Q: What is the target, and which surface is at stake?
A: It is an ankyrin repeat domain-containing protein from Rickettsia, and the sequence may be a single domain of it. Ankyrin repeats are short, stacked pairs of helices. The site is mostly helical. It mixes acidic residues (Glu49, Glu53, Glu61, Asp68) with apolar and aromatic ones (Val44, Cys52, Ile56, Pro57, Ile64, Trp71, Phe75), and Arg47 lies in a loop beside them. Every structure and outcome here is computed: a structure prediction model's interface score, not a laboratory assay, sorts better from worse.

Q: These are the starting sequences, the binder being a nanobody numbered straight along its chain.
Target: MFEKLIEAIKAENTAEAQKLIAQMDTNELSKVNNDGDTTLSLAVLYRLEKVCELLIPRMSEQAINHIDNQWQHSFKYS
Starting binder: QVQLVESGGGLVQAGGSLRLSCAASRRGAVIIKEAWFRQAPGKEREFVAKINAGGTTTTYGDSVKGRFTISRDKGKNTVYLQMDSLKPEDTAVYYCAARAIDFGGLVPIVKDYWGQGTQVTVSS

The two are predicted to dock like this:
Amino acid sequence: MFEKLIEAIKAENTAEAQKLIAQMDTNELSKVNNDGDTTLSLAVLYRLEKVCELLIPRMSEQAINHIDNQWQHSFKYS
Amino acid sequence: QVQLVESGGGLVQAGGSLRLSCAASRRGAVIIKEAWFRQAPGKEREFVAKINAGGTTTTYGDSVKGRFTISRDKGKNTVYLQMDSLKPEDTAVYYCAARAIDFGGLVPIVKDYWGQGTQVTVSS
Repeated sequence: MFEKLIEAIKAENTAEAQKLIAQMDTNELSKVNNDGDTTLSLAVLYRLEKVCELLIPRMSEQAINHIDNQWQHSFKYS
Repeated sequence: QVQLVESGGGLVQAGGSLRLSCAASRRGAVIIKEAWFRQAPGKEREFVAKINAGGTTTTYGDSVKGRFTISRDKGKNTVYLQMDSLKPEDTAVYYCAARAIDFGGLVPIVKDYWGQGTQVTVSS
């Protein structure tokens, strides 16, 4: 299902992407392909805001966390 | 674009409780996570708590663990900070913050957004 979701994202098929996301668990949604792409990184690249909104709450913190490490360790105004 | 508005601050006696709210509005942006920070007079801004978009992962600063709880409403753009067993040292301006993906430009970017803050004063 990960590969089908990637295909739907690249085709900008938001309706198919929503259906697939609803059927997938956190582990499937958080996979990284051989090129280092995630479902979220591709949804951002293709500017699919709704798909990003559906993915982010369902993905592991580690899958998102490389962009967020500052907040885990920061006591400074960023 | 994200706008954050804090509410619920005020004066409370030591040992008391307050609940802060952070209402988010957004256009062309998707929120990744939200957090509370605080700044007391003469001190640096301090991390208080953060919550992921799904509400499933929370992290707290050491000084507030066990006393404060961050949460969010299901289906709403509102995040809460429940503050219990308040102490005078909790006196500060409390800021809501969000990290979001902003789609307003040619290239999507990750930005941090801040509210204006709400004052919490804990009297002994």
The starting binder is the first reference. What happens with p.Val30Asp/p.Lys50Asn/p.Ala53Gly, in its first and second binding loops?
A: This mutant is a poorer predicted binder, so the reference stays. In the reference, binder Val30 lies against target Glu49, Cys52 and Glu53, Lys50 against Trp71 and Gln72, and Ala53 against Pro57. The mutant's placement is too uncertain to read new contacts. Asp30 would probably put a negative charge near two glutamates, but the three substitutions are not separated.

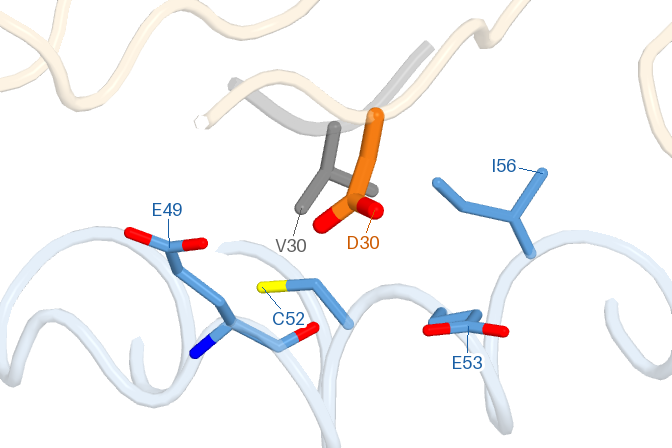
Binder p.Val30Asp near target Glu49, Cys52, Glu53 and Ile56, with the old side chain gray, the new one orange and the target blue. Only one of the repeated predictions is pictured each time, with dashes for its possible hydrogen bonds; the text follows the consensus of the predictions, so the two can differ.

Q: And p.Gly54Leu/p.Arg99Leu, in the second and third loops?
A: Computed binding holds about level, and the reference is kept. Leu54 gains contact with target Pro57, which Gly54 only grazes. Arg99 forms a salt bridge with Asp68 and rests on Trp71; Leu99 gives up the charge pairing but touches Trp71 and Phe75. Apolar contact may offset the lost salt bridge.

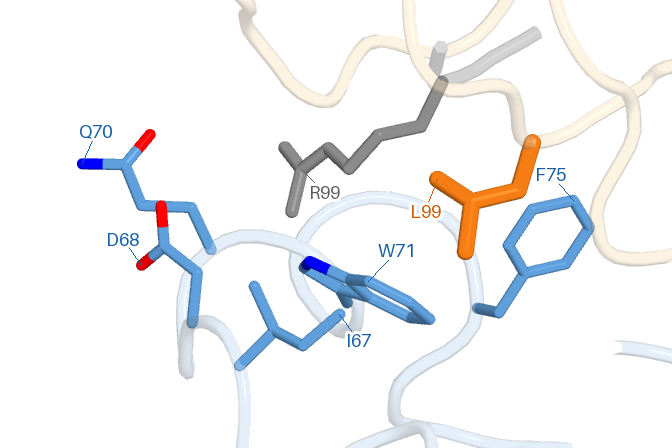
Binder p.Arg99Leu with target Ile67, Asp68, Gln70, Trp71 and Phe75.

Q: What does p.Ala97Arg/p.Phe103Asp do in the third loop?
A: It is predicted to impair binding severely, so the reference is unchanged. Phe103 sits against target Val44, Arg47 and Glu49, and its backbone hydrogen-bonds to Arg47; Ala97 just reaches Trp71. The model cannot place the mutant reliably. A charged Asp103 likely suits the apolar part of this contact badly, though Arg97 may share the blame.

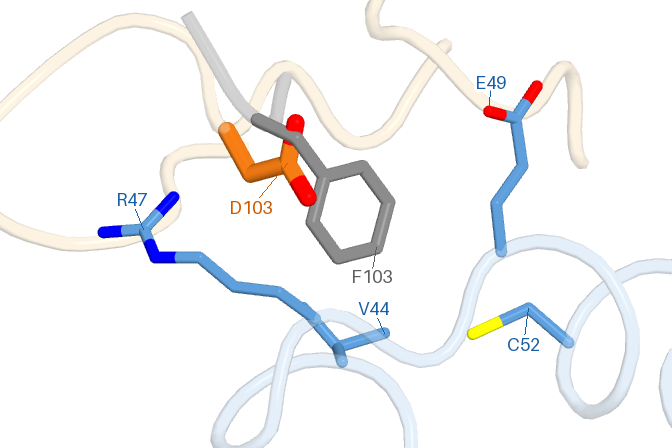
Binder p.Phe103Asp near target Val44, Arg47, Glu49 and Cys52.

Q: How about p.Lys33Arg/p.Glu34Thr in the first loop?
A: Predicted binding barely changes, and the reference stands. Arg33 keeps Lys33's salt bridges to target Glu61 and Asp68 and adds a hydrogen bond to Asn65, but loses the packing on Trp71. Thr34 has no lasting contact, where Glu34 had a faint one with Trp71. The binder also shifts, and Ala35 and Arg99 leave Trp71. Keeping the positive charge probably helps preserve the acidic contacts.

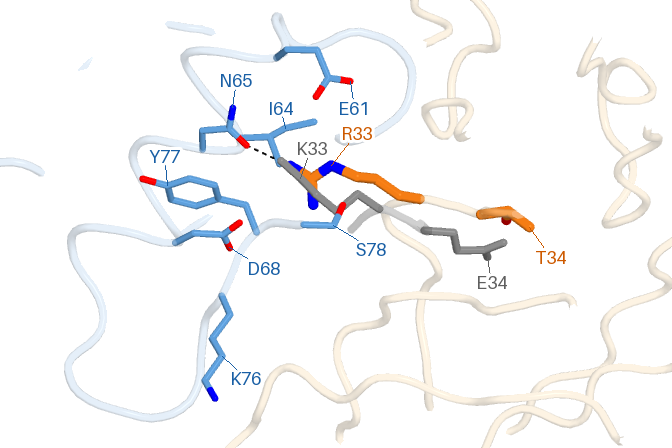
Binder p.Lys33Arg/p.Glu34Thr with target Glu61, Ile64, Asn65, Asp68, Lys76, Tyr77 and Ser78.

Q: Does p.Gly28Tyr/p.Ala98Ile, in loops one and three, change anything?
A: Not appreciably: the mutant scores much like the reference, which is retained. Tyr28 touches target Glu49 as lightly as Gly28 does, and Ile98 loses Ala98's slight contact with Trp71. Lys33 and Ala35 also come off Trp71. Added bulk at 28 seems to find little to hold.

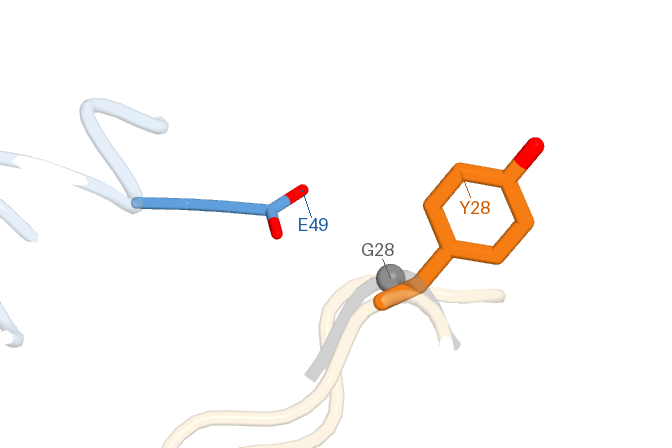
Binder p.Gly28Tyr beside target Glu49.

Q: Next, p.Val107Gln/p.Asp112Val in the third loop?
A: Computed binding is essentially flat, and the reference carries on. Gln107 grazes target Arg47 just as Val107 does. Val112 now meets Phe75, while Asp112 merely brushes Trp71. Arg99 moves from Trp71 to Phe75, Val110 gains Trp71, and Lys33 and Ala35 lose it. These gains and losses may roughly cancel.

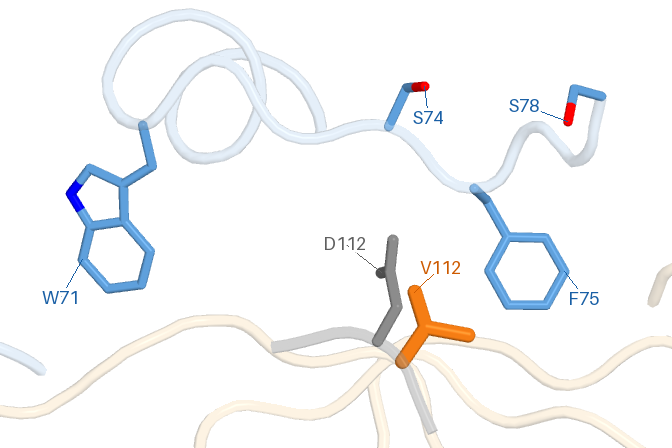
Binder p.Asp112Val with target Trp71, Ser74, Phe75 and Ser78.

Q: What of p.Arg26Tyr/p.Val30Phe/p.Ala97Ser, across loops one and three?
A: The mutant is predicted to diminish binding, leaving the reference in place. Tyr26 loses Arg26's salt bridge with target Glu53, and Ser97 loses a faint touch on Trp71. Phe30 keeps Glu49 and Glu53 and swaps Cys52 for Ile56. The binder shifts: Ile32 and Ala53 gain apolar contacts, but Lys33, Ala35 and Arg99 all leave Trp71. The lost charge pairing is a plausible cost, not an isolated one.

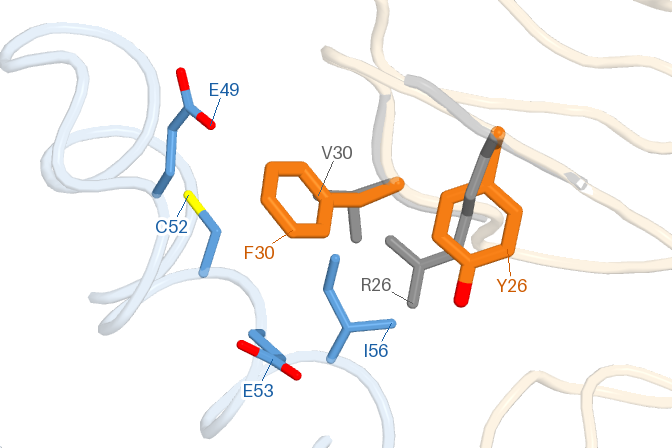
Binder p.Arg26Tyr/p.Val30Phe, with the old binder laid onto the new pose, near target Glu49, Cys52, Glu53 and Ile56.

Q: Consider p.Ile31Phe/p.Thr57Lys/p.Phe103Tyr, one substitution in each loop.
A: Computed binding goes down steeply, and the reference remains. Ile31 grazes target Ile56, Thr57 rests on Glu61, and Phe103 has its Val44, Arg47 and Glu49 contacts. No dependable placement emerges for the mutant. Tyr103 stays aromatic but adds a polar hydroxyl, which may fit less well; the contacts cannot say which substitution does the harm.

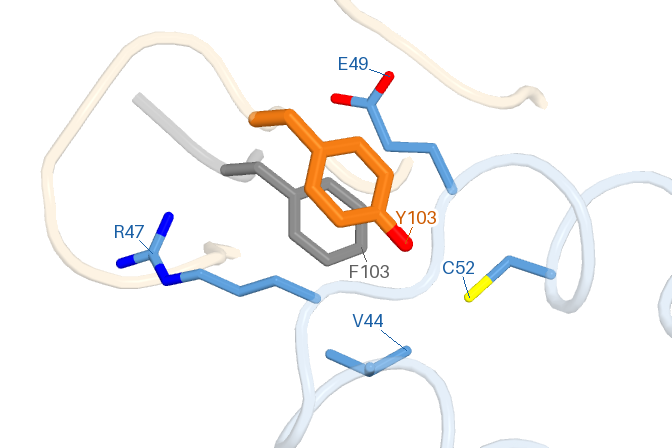
Binder p.Phe103Tyr near target Val44, Arg47, Glu49 and Cys52.

Q: And p.Gly54Tyr/p.Phe103Ser, in loops two and three?
A: This is a much poorer predicted binder, and the reference holds. Gly54 has only a light touch on target Pro57, whereas Phe103 has broad contact around Arg47. The mutant's pose is unreliable. Small, polar Ser103 probably cannot replace the phenyl ring's contact, though Tyr54 is not ruled out as a cause.

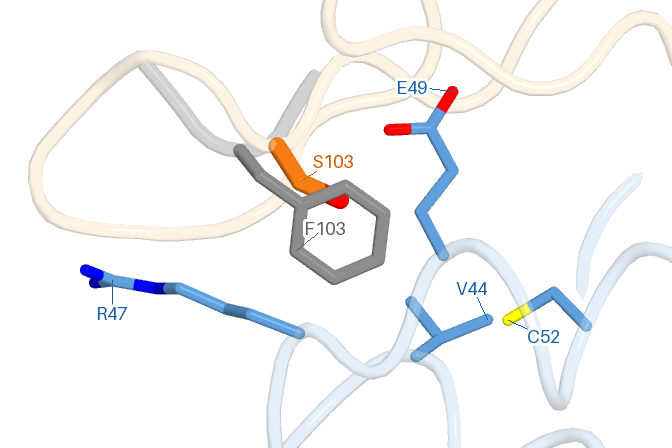
Binder p.Phe103Ser near target Val44, Arg47, Glu49 and Cys52.

Q: What about p.Arg26Tyr/p.Gly104Pro, in loops one and three?
A: It is expected to reduce affinity, so the reference is not replaced. Arg26 pairs with target Glu53, and Gly104 lies lightly by Arg47. With the mutant poorly placed, the new contacts are unknown. Uncharged Tyr26 cannot form that salt bridge, but rigid Pro104 could equally disturb the loop.

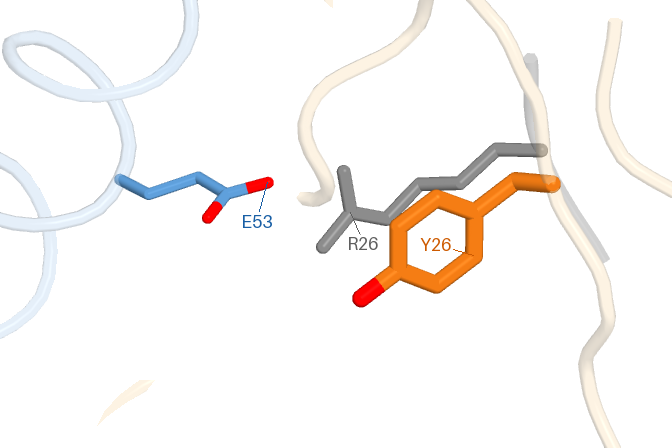
Binder p.Arg26Tyr near target Glu53.

Q: Now p.Gly28Arg/p.Lys33Arg/p.Ile109Tyr, in loops one and three?
A: Computed binding goes up, and this mutant becomes the new reference. Arg28 forms a salt bridge with target Glu49, which Gly28 only brushes, although it also sits near like-charged Arg47. Arg33 hydrogen-bonds to Asn65 in place of Lys33's salt bridges with Glu61 and Asp68 and its packing on Trp71. Position 109 has no lasting contact before or after, and Val30 loses Glu49. The new charge pairing at 28 is a likely contributor, not a proven one.

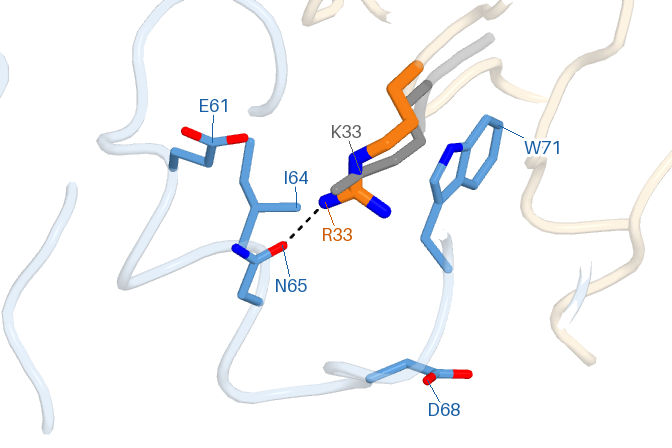
Binder p.Lys33Arg with target Glu61, Ile64, Asn65, Asp68 and Trp71.

Q: On that reference, what does p.Ile32Leu/p.Asp112Ser do in loops one and three?
A: It is predicted to improve binding, and it is carried forward as the reference. Leu32 settles against target Ile56 and Ile64, which Ile32 only grazes. Ser112 drops Asp112's contact with Phe75. Elsewhere, Pro108 gains Trp71, Tyr109 gains His73 and Val110 gains Asp68. Leu32's apolar match probably helps, but the two substitutions come as a pair.

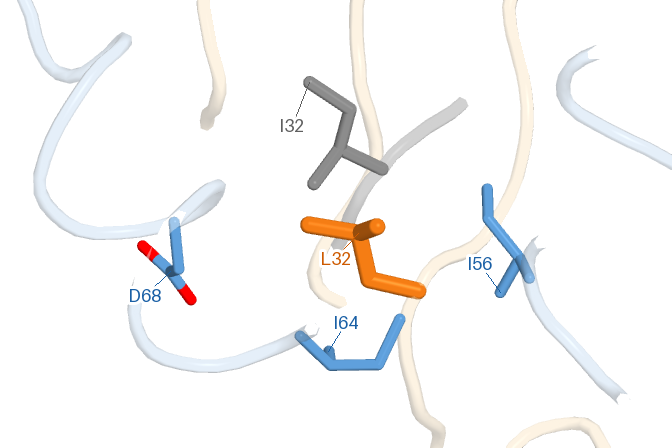
Binder p.Ile32Leu with target Ile56, Ile64 and Asp68.

Q: And p.Ile101Leu/p.Gly105Arg in the third loop?
A: The mutant is predicted to boost binding by a large margin, and it takes over as the reference. Leu101 keeps target Val44 and adds Cys52. Gly105 has no lasting contact in the previous reference; Arg105's side chain packs on Phe75 and Ser78 and hydrogen-bonds to Ser78 and to Phe75's backbone, while its own backbone bonds to Arg47. Phe103 trades Val44 for Cys52, Pro108's backbone bonds to Ser74, and Tyr109 moves from His73 to Ser74. Arg105's long, polar side chain plausibly accounts for much of the gain, but Leu101 arrives with it.

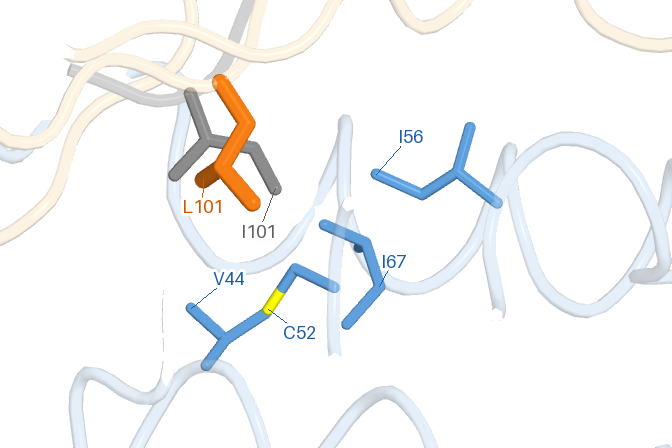
Binder p.Ile101Leu with target Val44, Cys52, Ile56 and Ile67.

Q: How does p.Phe103Ile/p.Leu106Val fare in that same loop?
A: It is predicted to impair binding heavily, so the reference stays. Ile103 still touches target Arg47 and Glu49 but loses Cys52 and the backbone hydrogen bond to Arg47. Val106 retains its own backbone bond to Arg47. Arg28 leaves Glu49, while Arg26 picks it up. Ile103 is apolar but lacks the aromatic ring, which may matter here.

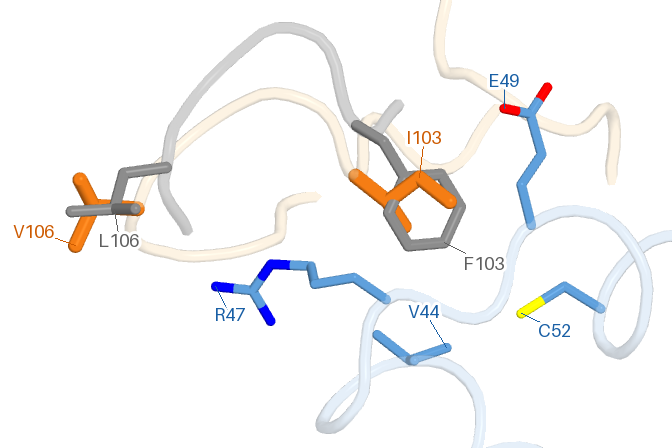
Binder p.Phe103Ile/p.Leu106Val near target Val44, Arg47, Glu49 and Cys52.

Q: What about p.Arg26Ile/p.Leu106Gly, in loops one and three?
A: Computed binding stays about where it was, as does the reference. Ile26 loses the salt bridge with target Glu53, and Gly106 keeps the backbone hydrogen bond to Arg47. Arg28's packing on Glu49 and Phe103's backbone bond to Arg47 disappear, while Pro108 gains Arg47. The contacts do not fully explain so small a change, but the bond at 106 evidently needs no large side chain.

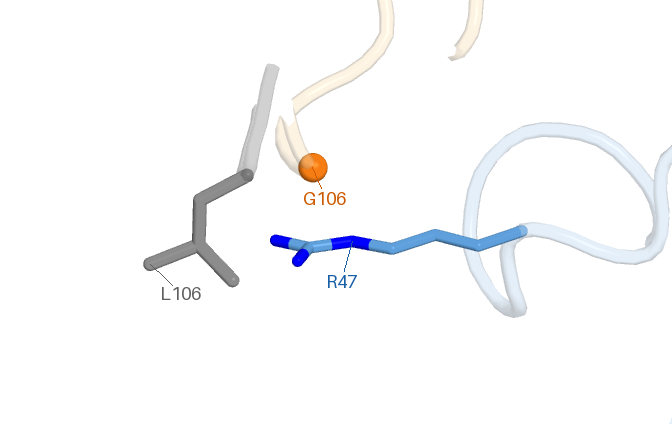
Binder p.Leu106Gly near target Arg47.

Q: And p.Ile31Leu/p.Pro108Ser, in loops one and three?
A: This mutant is a far poorer predicted binder, and the reference stands. Leu31 grazes target Ile56 just as Ile31 does. Ser108 exchanges Pro108's contacts with Val44 and Trp71, and its backbone bond to Ser74, for a hydrogen bond to Arg47. Arg105 also loses Phe75. Small, polar Ser108 probably covers the apolar surface less well.

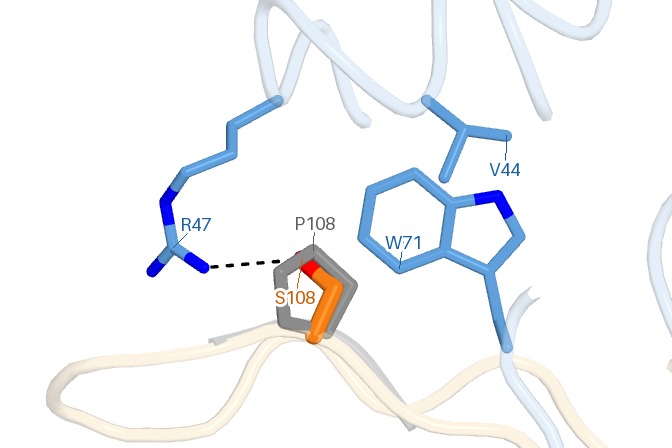
Binder p.Pro108Ser near target Val44, Arg47 and Trp71.

Q: Which design is best overall?
A: The reference carrying p.Gly28Arg/p.Ile32Leu/p.Lys33Arg/p.Ile101Leu/p.Gly105Arg/p.Ile109Tyr/p.Asp112Ser. It is a far better predicted binder than the starting design, and its modelled interface is confident.
Final binder: QVQLVESGGGLVQAGGSLRLSCAASRRRAVILREAWFRQAPGKEREFVAKINAGGTTTTYGDSVKGRFTISRDKGKNTVYLQMDSLKPEDTAVYYCAARALDFGRLVPYVKSYWGQGTQVTVSS

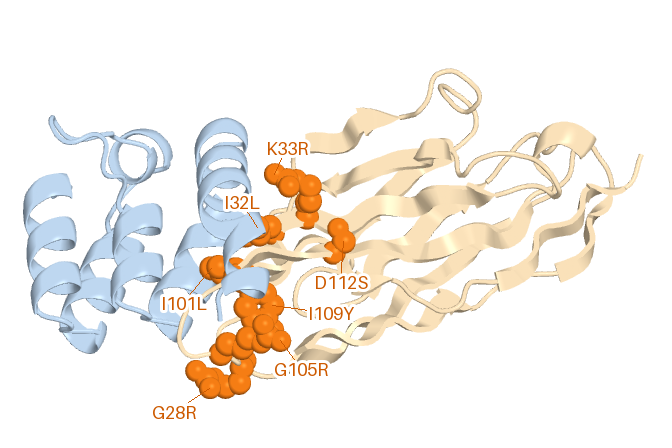
The whole final complex, target pale blue and binder pale orange, with side chains that differ from the start as orange spheres.

Q: So what does this target want from a binder?
A: The predictions favor positive charge facing the acidic residues: Arg28 toward Glu49 and Arg33 toward Asp68 and Asn65. Arg26 and Arg99 also make salt bridges, yet each has an apolar replacement that scores about level in a paired mutant, so neither looks indispensable. They favor leucine at 32 against Ile56 and Ile64, and at 101 against Val44 and Cys52.

The third loop carries much of the interface. Phe103 is best left alone: Asp, Tyr, Ser and Ile all accompany large predicted losses, though always with other substitutions. Arg105 suits the Phe75 and Ser78 edge, and Pro108 suits Val44 and Trp71. Position 106 seems to work mainly through its backbone. The predictions advise against a negative charge at 30, beside Glu49 and Glu53, and against small polar residues at 103 or 108. Because every mutant combines substitutions, these remain leanings rather than rules.